The target is a DUF721 domain-containing protein from a Saprospirales bacterium.

Target sequence: MFHKKYNDRKISEVLDEFIQKNKRIQIHHELKLIQDAWKSEMGDMINGYTSKFFIKHGKLEITLTSAPLRAELSMSKPKVIKLLNEKIGYHIIKEIVLR

Starting nanobody, numbered sequentially along the chain: QVQLVQSGGGLVQAGGSLRLSCAASVRISSFRIMGWYRQAPGKQRELVADIFSSGLALYADSGKGRFTISRDNAKNTVYLQMNRLKPEDTAVYYCHASDGFSPKGAAWGQGTQVTVSS

All structures and effects on binding below are computed predictions, presumably sensible but never measured.

## Mutant 1: Y59V/D99E

Y59V/D99E outperforms the starting design in silico and becomes the running best. In the binder's CDR2, position 59 only grazes target M45, whether it is tyrosine or valine. In CDR3, D99 forms a salt bridge with target K79, while the longer E99 has no lasting partner.

The gains appear elsewhere: binder Y37 hydrogen-bonds to target D44, and binder D50 and F52 settle against target M45 and I46, respectively. Binder R32 also stops resting on K79. The nanobody may sit better against the helix carrying M45, but neither edit can take the credit alone.

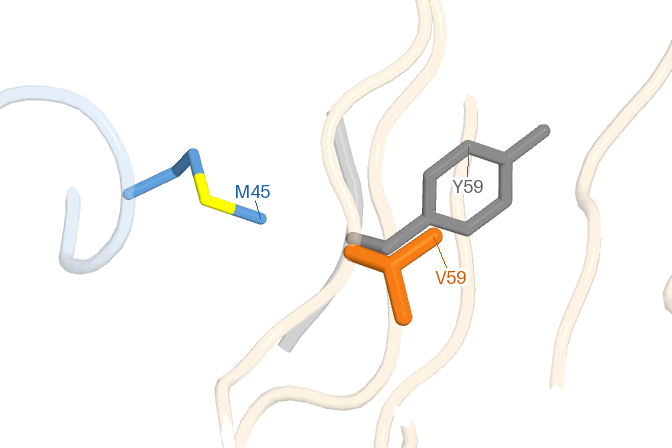
Y59V beside target M45, with the old side chain in gray, the new one in orange and the target in blue. Only one of the repeated predictions is pictured each time, with dashes for its possible hydrogen bonds; the text follows the consensus of the predictions, so the two can differ.

## Mutant 2: L56F/F101W

L56F/F101W underperforms the running best by a wide margin in silico. In CDR2, L56 lies against target P68, L69 and E72, and phenylalanine loses the E72 contact. In CDR3, F101 occupies a largely hydrophobic patch formed by target M42, I46, L73, S76, V80 and L83. Tryptophan keeps these neighbors and adds K79, while binder D50 comes off target M45. The extra bulk may disturb the fit at either site.

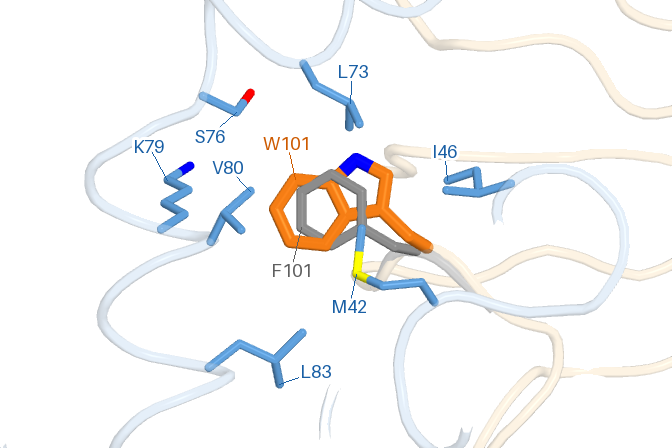
F101W among target M42, I46, L73, S76, K79, V80 and L83.

## Mutant 3: L56F/V59L

With L56F/V59L, the design again falls far behind the running best in silico. This time F56 retains all of leucine's partners, and L59 is as marginal to target M45 as valine is. Elsewhere, binder L47 loses target D44 and binder D50 loses M45, though R32 returns to target K79. L56F is a natural suspect because mutant 2 shares it, but it is never tested alone, and its own contacts do not explain the drop.

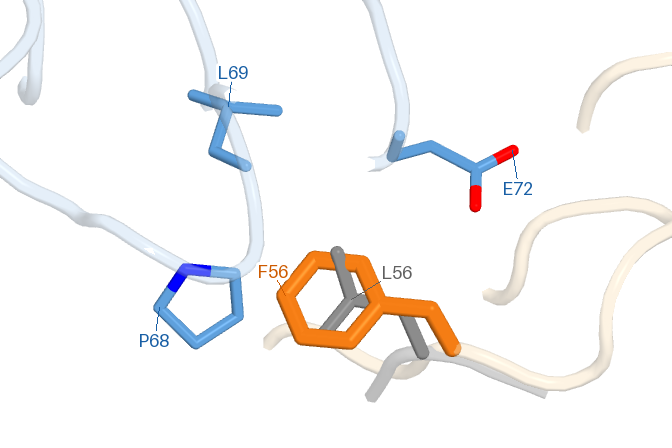
L56F next to target P68, L69 and E72.

## Mutant 4: L56M/K104R

L56M/K104R underperforms the running best in silico. The more flexible methionine touches target P68, L69 and E72, just as leucine does. In CDR3, R104 preserves lysine's salt bridge to target E41, hydrogen-bonds to the backbone of target S40, and no longer sits near the positive charge of target K87. Both edits look harmless on paper, so the contacts leave this loss unexplained.

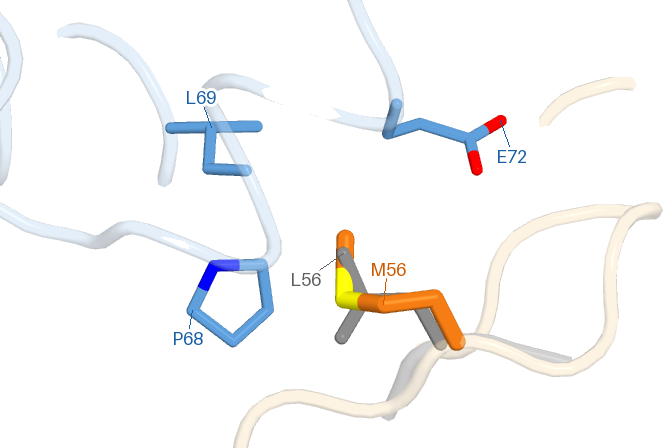
L56M alongside target P68, L69 and E72.

## Mutant 5: F52K

The single edit F52K heavily underperforms the running best in silico. F52 in CDR2 spans target I46, L69 and E72, linking the helices that make up the site. With lysine, the complex cannot be placed reliably, so there are no new contacts to read. Nearby E72 might seem to invite a positive charge, but losing a broad ring and putting a charge beside I46 and L69 probably costs much more than it returns.

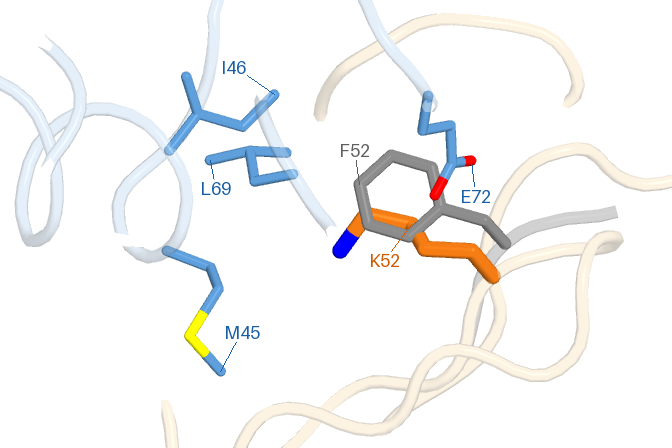
F52K with target M45, I46, L69 and E72.

## Mutant 6: R32K/F52I

R32K/F52I lands far below the running best in silico. In CDR1, R32 hydrogen-bonds to target S76, whereas K32 forms a salt bridge with target E72. I52 keeps E72 but exchanges target I46 and L69 for M45.

The whole binder shifts. Its S54 and L56 let go of E72 as S53 and F101 pick it up, L47 leaves M45, and P103 meets target G43. A smaller, branched residue may be unable to hold the register that F52 sets, although R32K could contribute too.

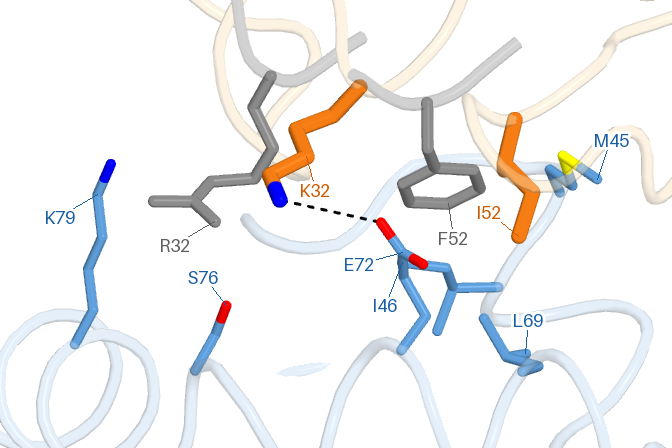
R32K/F52I with target M45, I46, L69, E72, S76 and K79.

## Mutant 7: L56Y/S102Y

In silico, L56Y/S102Y greatly underperforms the running best. Before the edits, binder L56 covers target P68, L69 and E72, and the small S102 in CDR3 tucks against target M42. Afterward, no trustworthy binding arrangement emerges. Tyrosine is much larger than either residue, so crowding is plausible, but the pair does not reveal which site objects.

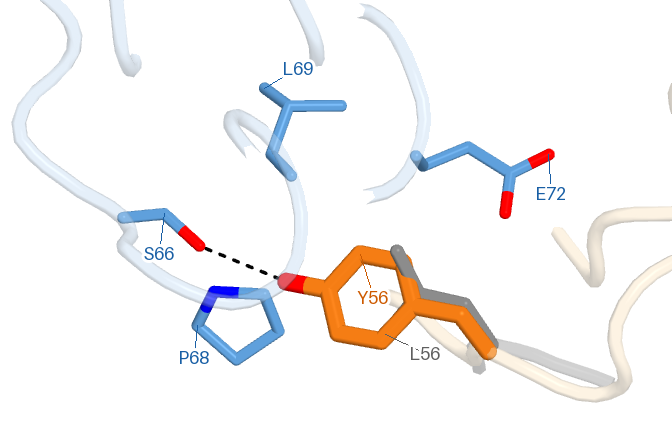
L56Y near target S66, P68, L69 and E72.

## Mutant 8: R32M

R32M roughly ties the running best in silico and is not kept. Arginine hydrogen-bonds to target S76 but also brings a positive charge close to target K79. Methionine gives up both features and leans against K79, while binder L56 loses target L69. Relief from charge repulsion may offset the lost contacts. In this background, at least, the hydrogen bond to S76 looks dispensable.

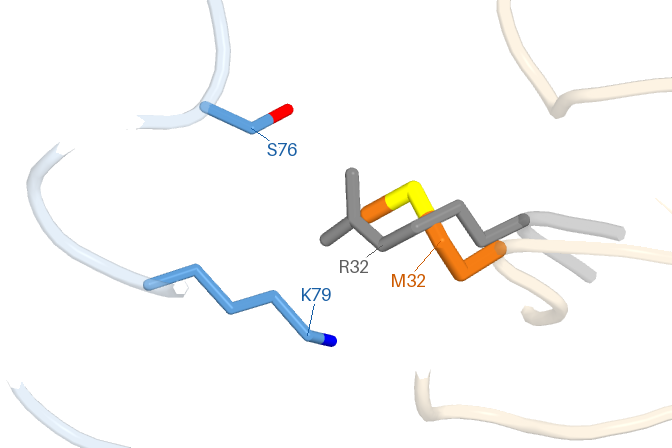
R32M beside target S76 and K79.

## Mutant 9: F101L

F101L outperforms the running best in silico and is carried forward with Y59V/D99E. Leucine stays on target M42 and L73 but gives up phenylalanine's reach to I46, S76, V80 and L83.

Around it, the interface gains. Binder R32 moves away from target K79 and forms a salt bridge with target E72, S102 adds a hydrogen bond to target E41, and P103 rests on target G43. Since this is a lone edit, the improvement belongs to it. The likely reason is that a smaller hydrophobic side chain lets the surrounding loops reach better partners.

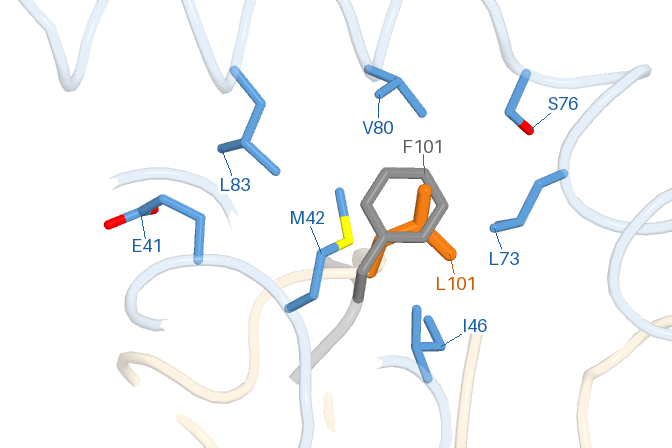
F101L among target E41, M42, I46, L73, S76, V80 and L83.

## Mutant 10: F52K

F52K, now in the L101 background, underperforms the running best severely in silico. Binder F52 still spans target I46, L69 and E72 before the edit, and lysine again leaves the binder without a dependable placement. The contacts gained with L101 apparently cannot make up for putting a charge in place of this ring.

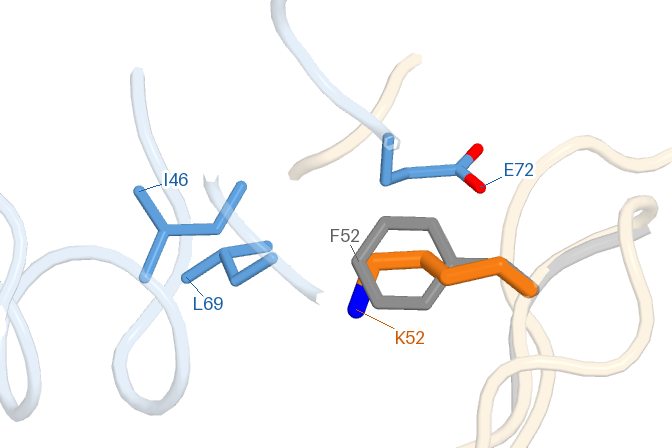
F52K laid onto the earlier design's pose, with target I46, L69 and E72.

## Mutant 11: D50E/L58I

D50E/L58I trails the running best by a large margin in silico. Both edits are conservative changes in CDR2. D50 sits against target M45, but the longer E50 hardly brushes it. I58 keeps leucine's contacts with target M45 and Y49, and over in CDR3, S102 loses a hydrogen bond to target E41. The surface around M45 may be sensitive to side-chain length or branching even when charge and hydrophobicity are preserved.

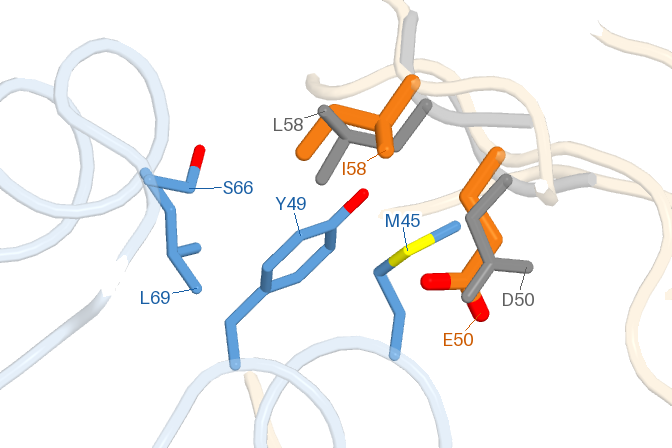
D50E/L58I with target M45, Y49, S66 and L69.

## Mutant 12: R32G/L58F

R32G/L58F underperforms the running best in silico. Glycine removes R32's salt bridge to target E72 and its hydrogen bond to target S76. F58 retains target M45 and Y49 and extends to L69, but binder L56 loses L69, and F52 slides from target I46 to M45. The new ring seems to gain its contact at its neighbors' expense. Either that or the missing arginine could account for the decline.

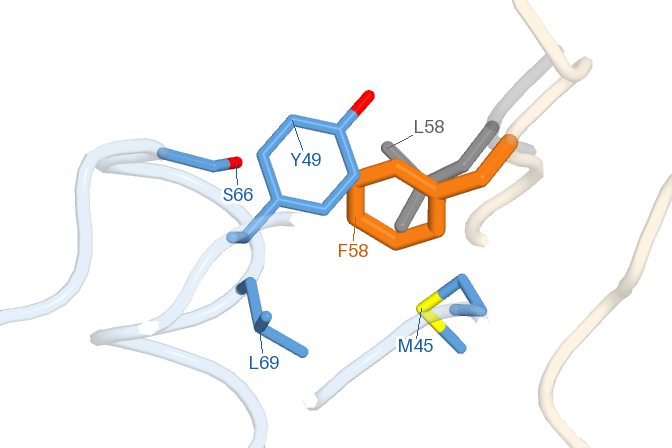
L58F facing target M45, Y49, S66 and L69.

## Mutant 13: L56K

On its own, L56K drastically underperforms the running best in silico. Leucine lies across target P68, L69 and E72, while the lysine version yields no credible docked structure. As at binder position 52, being near E72 does not make this a good home for a positive charge. Leucine probably matters as a nonpolar cover for P68, L69 and the carbon stem of the glutamate.

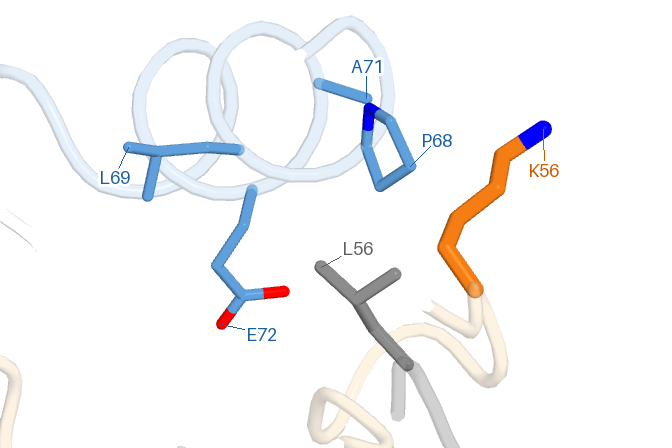
L56K near target P68, L69, A71 and E72.

## Mutant 14: L101F/K104R

The pair L101F/K104R underperforms the running best in silico. Restoring phenylalanine recovers target I46, V80 and L83 but undoes the gains of mutant 9. Binder R32 leaves target E72 for the vicinity of K79, S102 loses a hydrogen bond to target E41, and P103 comes off target G43. R104 meanwhile engages target S40 more fully and drops the salt bridge to E41. The reversal supports leucine at 101, though K104R may share the blame.

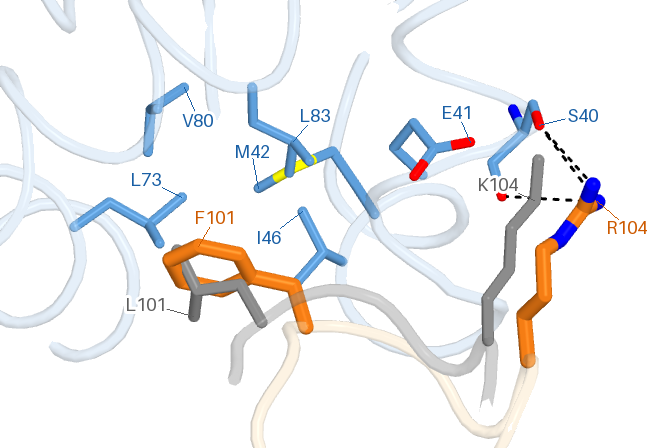
L101F/K104R with target S40, E41, M42, I46, L73, V80 and L83.

## Mutant 15: L58F/S102H

L58F/S102H falls far short of the running best in silico. F58 repeats the pattern of mutant 12, reaching target L69 as binder L56 loses it and F52 swaps target I46 for M45. In CDR3, S102 hydrogen-bonds to both the backbone and side chain of target E41. Histidine still touches E41 and L83 on the target but makes neither bond. Serine's small hydroxyl probably suits this spot better, although its effect cannot be separated from the CDR2 rearrangement.

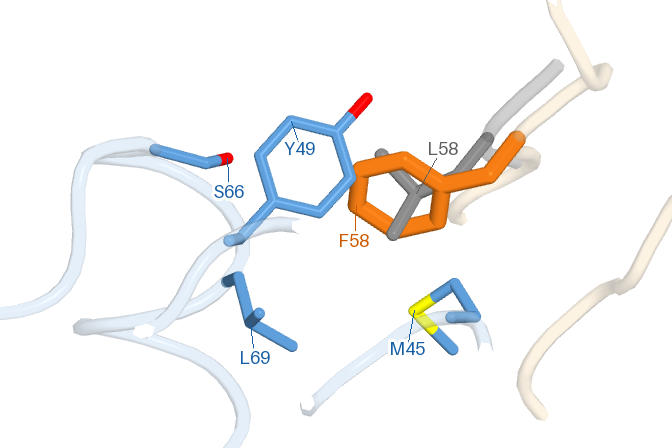
L58F beside target M45, Y49, S66 and L69.

## Mutant 16: R32Q/P103S

In silico, R32Q/P103S strongly underperforms the running best. Glutamine keeps the hydrogen bond to target S76 but, being neutral, cannot form the salt bridge with E72. In CDR3, S103 replaces proline's contacts on target M42 and G43 with a hydrogen bond between its own backbone and that of target E41. Binder L56 also loses target L69. The lost charge pair and a less rigid CDR3 are both plausible causes.

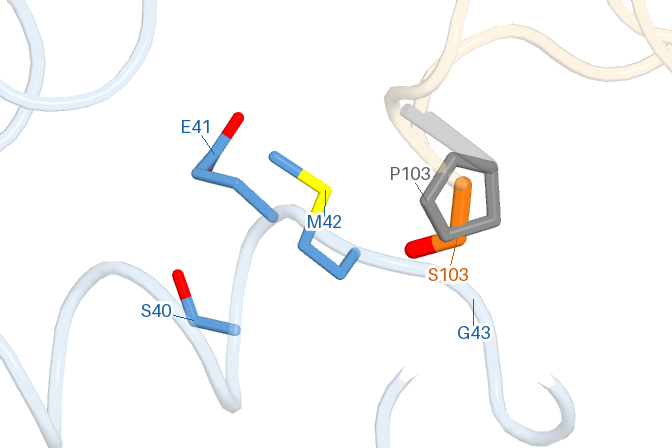
P103S along target S40, E41, M42 and G43.

## Mutant 17: R32N/K104R

R32N/K104R underperforms the running best by a long way in silico. The short asparagine holds neither target E72 nor S76. R104 keeps the salt bridge with target E41 but loses the hydrogen bond to S40 and remains near K87. Binder S102 presses closer to E41, while L56 parts from target L69. Losing arginine's reach at 32 probably hurts, but every mutant containing K104R also does worse, so the cause stays uncertain.

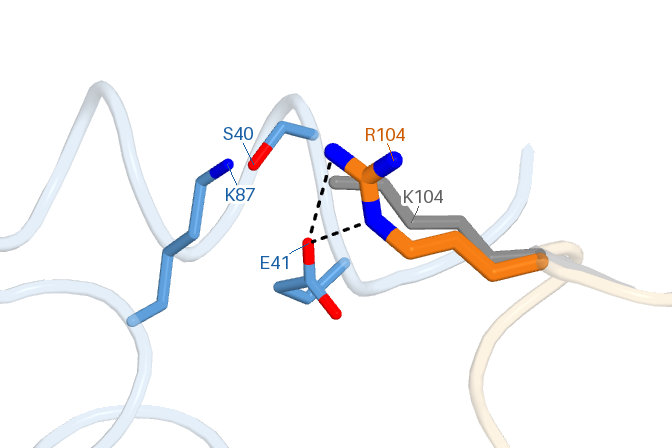
K104R with target S40, E41 and K87.

## The overall best design

The best design is mutant 9, which carries Y59V/D99E/F101L. It far outperforms the starting nanobody in silico, and its interface is predicted with confidence.

Final sequence: QVQLVQSGGGLVQAGGSLRLSCAASVRISSFRIMGWYRQAPGKQRELVADIFSSGLALVADSGKGRFTISRDNAKNTVYLQMNRLKPEDTAVYYCHASEGLSPKGAAWGQGTQVTVSS

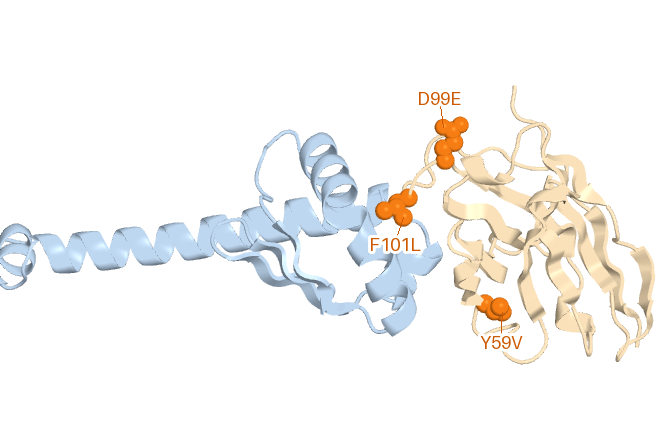
The whole final complex, with the target in pale blue, the binder in pale orange and the side chains changed by Y59V/D99E/F101L as orange spheres.

## What this target wants from a binder

The predictions favor a closely fitted hydrophobic CDR2, with F52 across target I46 and L69, L56 on P68 and L69, and L58 on M45 and Y49. Binder D50 and framework L47 add to the cover over M45. In CDR3, they favor a medium-sized hydrophobic residue at 101, against target M42 and L73, where leucine beats phenylalanine despite touching less.

Polar contacts surround this core. Binder R32 and S54 engage target E72, Y37 bonds to target D44, and S102 and K104 hold target E41, with P103 resting on the adjacent loop. A long, positive side chain at 32 looks preferable once L101 is present, although methionine does about as well before that edit. V59 and E99 come as a pair and make little direct contact.

The clearest thing to avoid is lysine at 52 or 56. Aromatics at 56, 58 or 102, tryptophan at 101, P103S, and the mild-looking D50E, F52I, L56M, L58I and K104R all appear only in underperforming pairs, so the case against each is weaker. Across these predictions, a side chain that lets its neighbors keep their partners tends to serve better than one that touches more of the target itself.